Our target was a type VI secretion system protein from Rhodocyclales. The site lay along its strands and the adjoining loops, with a helix to one side. All the structures and binding effects here were inferred by computation rather than observed.

The target sequence: MNGRVRVFLLWASLALLGGCGTVDAVKGLLGFGPPHAALRTLRVSADAGANQGSATLLDVVAIHDAAALAKLPGTGPEWFRQRAALQKALATGIEVTSLQVPAAYPAFEVDLPAGTRKAVAVIAFANYVNEAGWPAITLTPYKHAALRLQPDGIAVSGH

The starting minibinder: MENLAEAVFSDKYTGVPMQLRERNGRYHVKLYFLNKKGISELSAELDSMEEVKEWLEEVRRLI

Here is the predicted structure of the unmutated complex.
Amino acid sequence: MNGRVRVFLLWASLALLGGCGTVDAVKGLLGFGPPHAALRTLRVSADAGANQGSATLLDVVAIHDAAALAKLPGTGPEWFRQRAALQKALATGIEVTSLQVPAAYPAFEVDLPAGTRKAVAVIAFANYVNEAGWPAITLTPYKHAALRLQPDGIAVSGH
Amino acid sequence: MENLAEAVFSDKYTGVPMQLRERNGRYHVKLYFLNKKGISELSAELDSMEEVKEWLEEVRRLI
Repeated sequence: MNGRVRVFLLWASLALLGGCGTVDAVKGLLGFGPPHAALRTLRVSADAGANQGSATLLDVVAIHDAAALAKLPGTGPEWFRQRAALQKALATGIEVTSLQVPAAYPAFEVDLPAGTRKAVAVIAFANYVNEAGWPAITLTPYKHAALRLQPDGIAVSGH
Repeated sequence: MENLAEAVFSDKYTGVPMQLRERNGRYHVKLYFLNKKGISELSAELDSMEEVKEWLEEVRRLI
């Protein structure tokens, strides 16, 4: 085989695998699609005095498309203020699991919706009194996550 | 606009964690009870918020 035949075969291979538009096609052929959340299990516990002794609202939101993710607020108080409107507006793009967690309670496993494994992101929001508990908690990268509700905030761990 | 959790969690329940989810017009509710052997669960799948509230009242009377 001469050099022109080798170059043609390499270009035909690149046409099947490469290019800006073909990069997305190659990802589809290899099953790479948009990345999915790793989350399989979530455990929640609450310390004595968690959230100043108040029961904590905790929403775990599985998000199924980037447009829905882009519309979510960055804090728990913002989420809870808008949650009814957001669930209605984003009904096909998010699935919400709502929890009420009393203080001083040992770890329990949240019953995650089956679609969580195909979500593009998973985010938790809490209605903490203290500002340290206000930031949204990204659960997306954890396979096994744990949330520990503390008096002044929420500790997240996992692997 | 009534949020599902606000309709249910504003009531006089119970000192245990509760989970609530709505999917395709059905409501999944779960309670997490602590006993001597650890956490046990009680759950139901119901067709309305009124049935969720009734189920929670029934559970509260039994415990």

We began with Arg21Asp and Tyr32His. The binder's Arg21 had formed a salt bridge with target Asp111, hydrogen-bonded to Thr97 and lain against Glu95 and Pro113. Its Tyr32 had touched target Tyr105, Phe108 and Glu109. With these mutations in place, the binder was predicted to underperform the start. Asp21 reached only Thr97, and His32 lost Glu109. A carboxylate probably sat poorly between the target's acids.

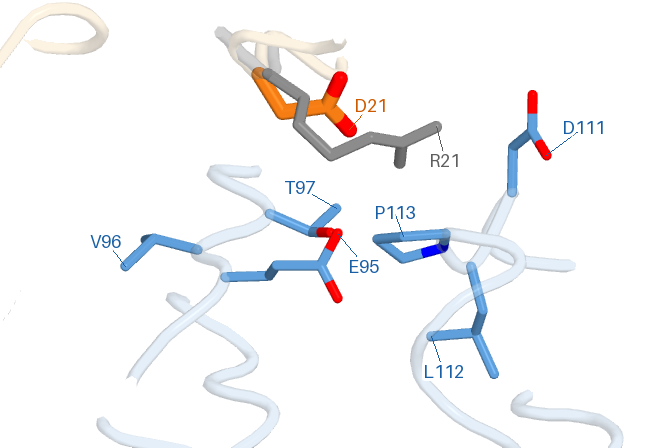
Arg21Asp near target Glu95, Thr97 and Asp111, with the old side chain gray, the new one orange and target residues blue. These views use one predicted model apiece and draw its polar contacts as dashes; the text follows the consensus of the predictions, so the two can differ.

Next came Ala7Ser, Met18Leu and Phe33Leu. Binder Met18 had paired backbones with target Gln100, Phe33 had grazed Tyr105, and Ala7 had no lasting contact. The mutations likely made the binder neither tighter nor looser, so the start remained the running best. Leu18 kept the pairing, which needs no particular side-chain group.

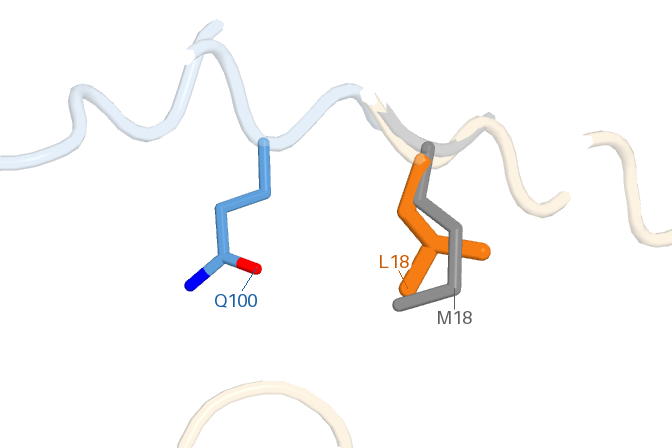
Met18Leu beside target Gln100.

Then we had Gly15Pro, Val16Asn and Tyr32Phe. Binder Gly15 had brushed target Pro102 and Tyr105, Val16 had rested on Tyr105, and Tyr32 had met Phe108 and hydrogen-bonded with Tyr105 and Glu109. This mutant was predicted to bind more tightly and became the running best. Phe32 kept only Phe108, and Pro15 and Asn16 made glancing contact. But binder Asp11 and Thr14 now engaged target Gln100, and Lys12 paired backbones with Ala55. Perhaps the loop had settled differently, though no single mutation could be credited.

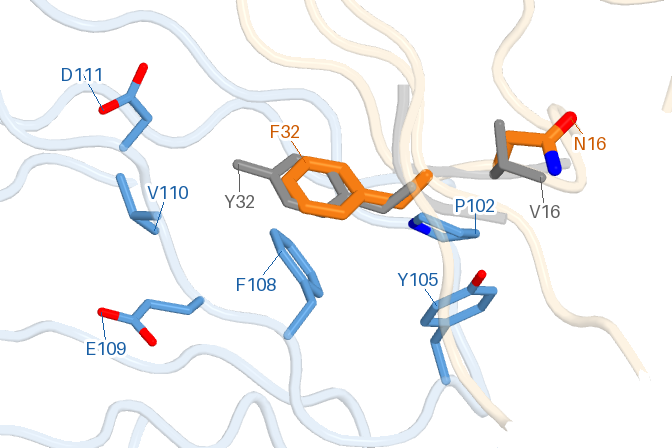
Tyr32Phe and Val16Asn with target Pro102, Tyr105, Phe108 and Glu109.

Asn3His and Arg60Lys changed binder residues that had no stable target contact in the running best. From what the model said, they likely enhanced binding, and both were carried forward. His3 hydrogen-bonded to Arg83 and Gln87 on the target helix and leaned on Arg83 and Ala84, while Lys60 stayed out of contact. A ring that can both pack and hydrogen-bond plausibly suited this polar patch, although it was never tested alone.

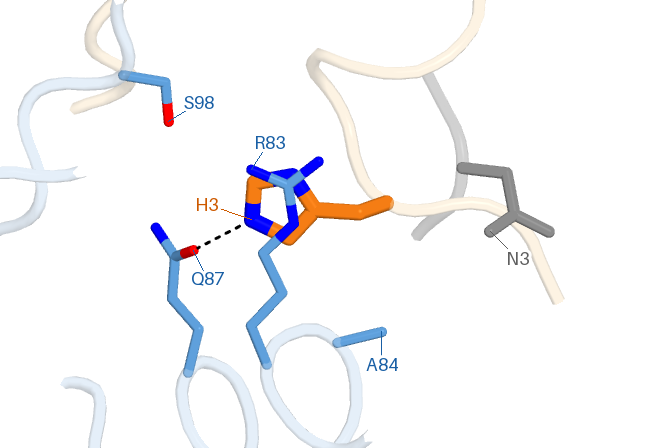
Asn3His by target Arg83, Ala84 and Gln87.

Asp11Trp, Arg21Val and Phe32Met altered the binder's contacts with target Gln100, the acidic patch and Phe108, respectively. Predicted engagement waned sharply. Trp11 lost the hydrogen bond, Val21 touched only Thr97, and Met32 still met Phe108. Valine has neither arginine's reach nor its charge, which may explain part of the drop.

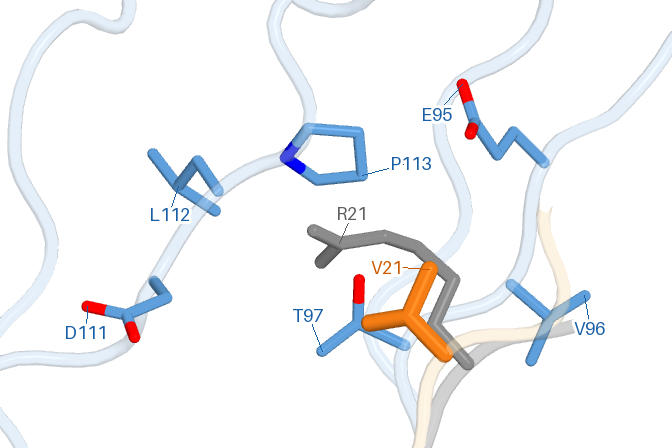
Arg21Val near target Glu95, Thr97, Asp111 and Pro113.

Thr14Ser and Met18Ile both faced target Gln100, which Thr14 had met by packing and Met18 through its backbone. With these in place, the binder fell short of the running best in prediction. Ile18 kept the pairing, but Ser14 only skimmed Gln100, and binder Phe9 lost its hydrogen bond there. Removing threonine's methyl group may have loosened the loop.

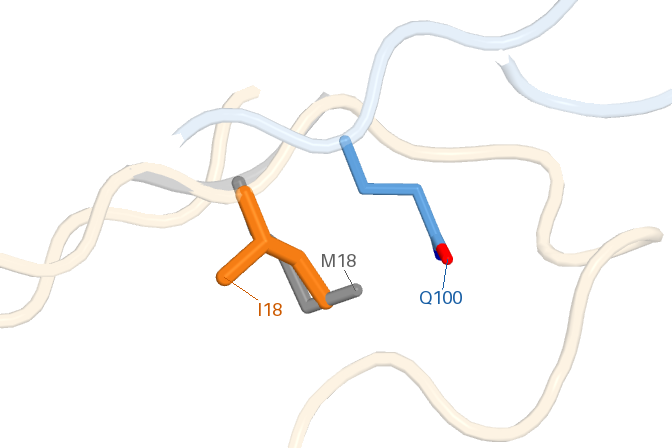
Met18Ile beside target Gln100.

Now take Leu20Lys, Arg21Glu and Phe33Trp. Binder Leu20 had paired backbones with target Ser98, Arg21 had bridged to Asp111, and Phe33 had grazed Tyr105. These likely made a far looser binder, and no reliable placement emerged. Charge repulsion at position 21 was one possible cause, but there were no contacts to inspect.

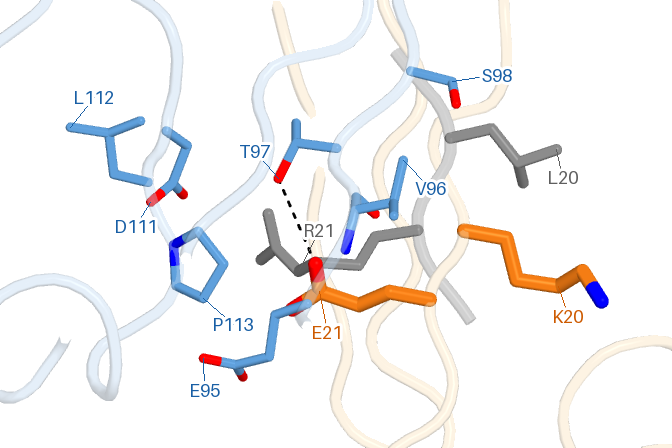
Arg21Glu and Leu20Lys with target Glu95, Ser98 and Asp111.

Phe9Met and Pro17Ala followed. Binder Phe9 had covered target Leu57, Ser98, Leu99 and Gln100, while Pro17 had nestled against Pro102, Tyr105 and Phe108. This mutant was expected to bind more loosely. Met9 missed Leu57, Ala17 missed Pro102, and binder Arg21 lost its salt bridge. Both replacements probably covered the nonpolar surface less well than the rings had.

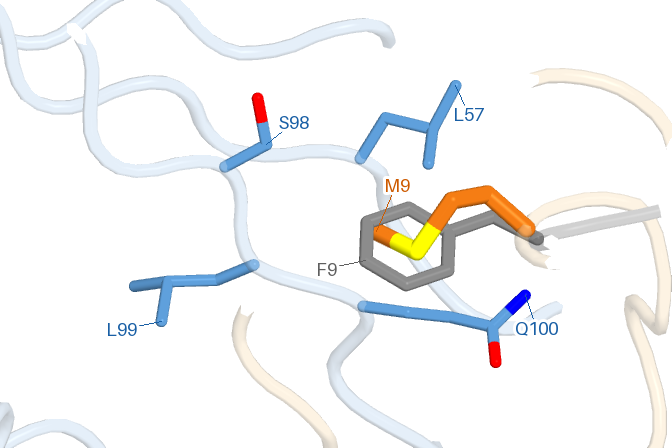
Phe9Met with target Leu57, Ser98, Leu99 and Gln100.

Phe9Trp came with Leu34Ile. Binder Phe9 had also hydrogen-bonded through its backbone to target Gln100, and Leu34 had lain on Tyr105. According to the model, the pair likely diminished binding. Ile34 added target Pro106, and Trp9 kept the packing but lost the hydrogen bond. The larger ring may have displaced the backbone.

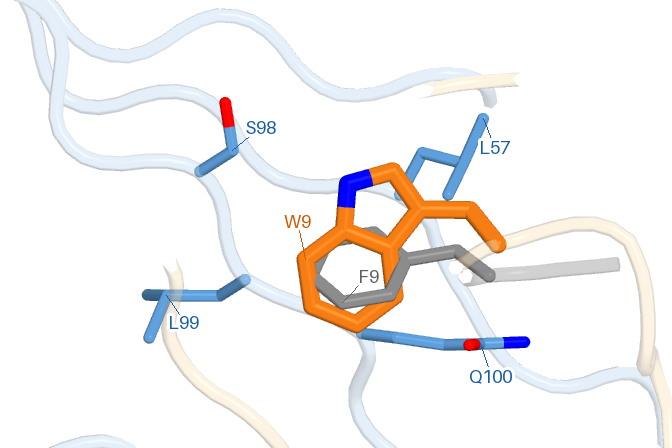
Phe9Trp with target Leu57, Ser98, Leu99 and Gln100.

Consider Asn16Ile, Arg21Asp and Arg23Lys. Binder Asn16 had brushed target Gln100 and Pro102, Arg21 had held Asp111, and Arg23 by now only grazed Glu95. Computed engagement fell steeply. The binder shifted position, Asp21 touched only Thr97, and Ile16 and Lys23 remained peripheral. Again, an acid facing acids was a likely contributor.

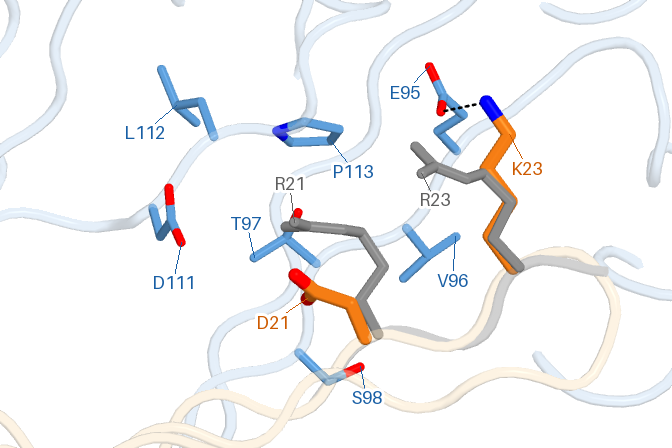
Arg21Asp and Arg23Lys near target Glu95, Thr97 and Asp111.

In the Phe9Tyr, Lys30Phe and Phe32Asn mutant, the old residues had supplied packing around target Leu57, a salt bridge to Asp111 and packing on Phe108, respectively. It was predicted to underperform the running best by a wide margin, with no convincing bound arrangement. Losing a charge partner and an aromatic contact together may have been too much.

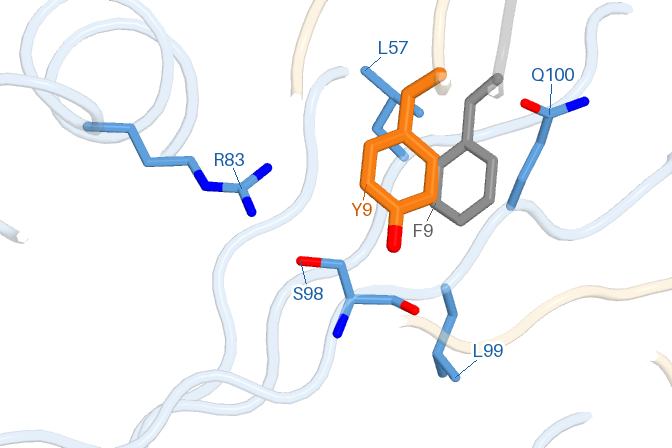
Phe9Tyr with target Leu57, Arg83, Leu99 and Gln100.

Next were Phe9Gln and Gln19Asn. Beside Phe9's patch around target Leu57, binder Gln19 had spanned Thr97, Leu99 and Asp111, hydrogen-bonding to the aspartate's backbone. These likely made the binder looser. Gln9 found no lasting contact, and Asn19 kept the hydrogen bond but lost Thr97. Presumably glutamine was too polar for the leucines, and asparagine a little short.

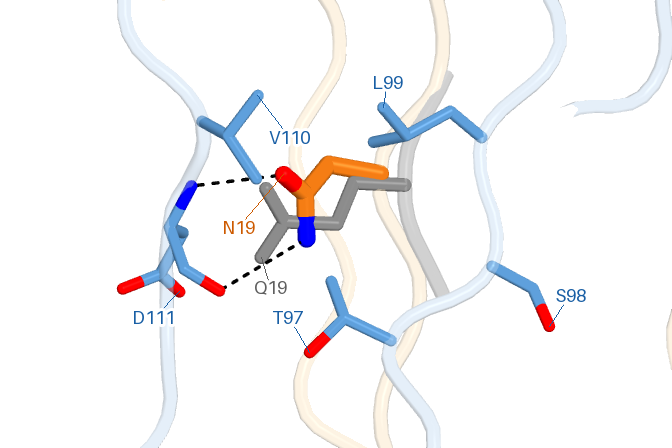
Gln19Asn near target Thr97, Leu99 and Asp111.

Phe9Met, Gln19Leu and Leu20Tyr changed residues that had all met the same target strand, between Thr97 and Gln100. This binder was modelled as binding much more loosely and could not be placed with confidence. Leucine cannot make side-chain hydrogen bonds, and tyrosine may have crowded the strand pairing, but the cause remained uncertain.

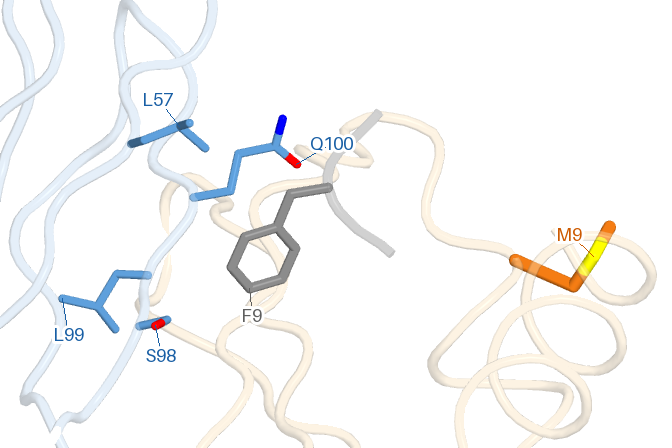
Phe9Met with target Leu57, Leu99 and Gln100, the mutant laid onto the earlier design's pose.

Asn16Arg and His28Phe replaced binder residues in light contact, Asn16 with target Gln100 and Pro102, and His28 with Asp111. The model suggested that they weakened binding. Arg16 stayed marginal, Phe28 made no stable contact, and binder Arg21 even gained a salt bridge to Glu95. The contacts did not explain this result.

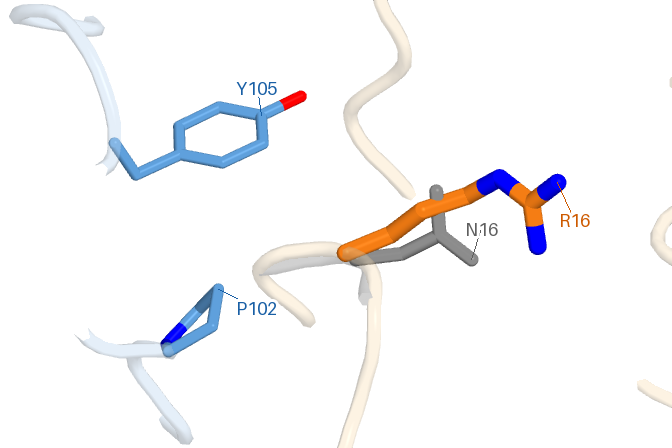
Asn16Arg near target Pro102 and Tyr105.

Then came Phe9Ile and Tyr13Phe. Binder Phe9 had covered target Leu57 and Ser98 through Gln100, while Tyr13 had skimmed Gly53 and Ser54. Predicted engagement waned. Ile9 kept Leu57 and Gln100 but missed Ser98 and Leu99, and Phe13 lost touch. Being hydrophobic was apparently not enough at position 9.

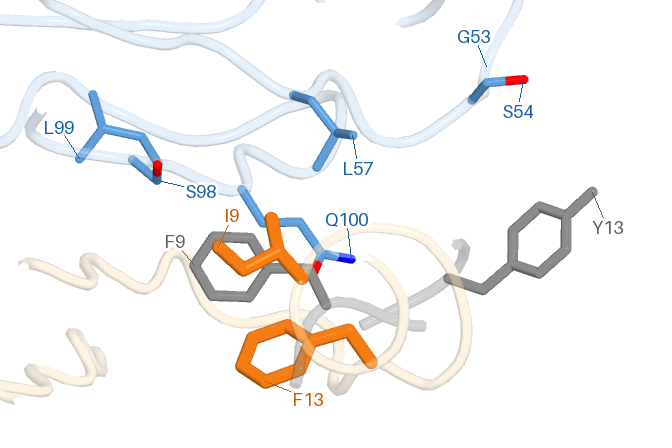
Phe9Ile and Tyr13Phe with target Gly53, Ser54, Leu57 and Leu99.

Phe9Pro and Arg21His changed the ring over the target's leucines and the charge beside Asp111. With these in place, the binder was expected to trail the running best. Pro9 lost stable contact, although binder Leu4 and Ala5 moved onto that patch. His21 touched Thr97 and Pro113 but formed no salt bridge, probably being too short and mostly uncharged.

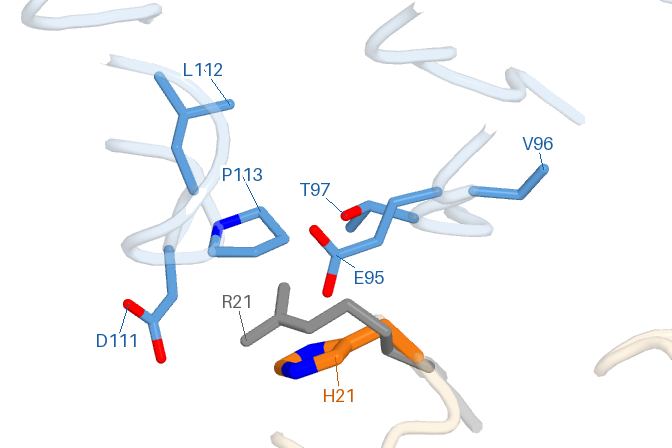
Arg21His near target Thr97, Asp111 and Pro113.

The best design overall therefore carried Asn3His, Gly15Pro, Val16Asn, Tyr32Phe and Arg60Lys. It was predicted to bind far better than the start, with a confidently modelled interface.

Its sequence: MEHLAEAVFSDKYTPNPMQLRERNGRYHVKLFFLNKKGISELSAELDSMEEVKEWLEEVKRLI

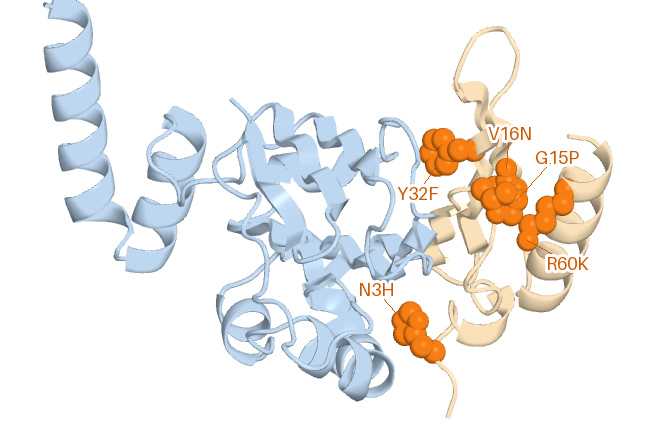
The whole final complex, with the target pale blue, the binder pale orange and side chains that differ from the start as orange spheres.

So what did this target want? Bearing in mind that mutations always came in groups, the predictions favored a binder strand pairing through positions 18 and 20 with target Gln100 and Ser98. They favored phenylalanine at position 9 over target Leu57 and Leu99, and long polar or basic side chains toward target Asp111, namely the binder's Gln19, Arg21 and Lys30. The target's Tyr105 and Phe108 patch suited nonpolar packing from binder Pro17, Phe32, Leu34 and Ile39. At the edges, binder His3 met the target helix, and the loop from Asp11 to Thr14 held target Ala55 and Gln100. The predictions argued against acidic or short side chains at position 21, changing Phe9's size or polarity, and giving up those edge contacts.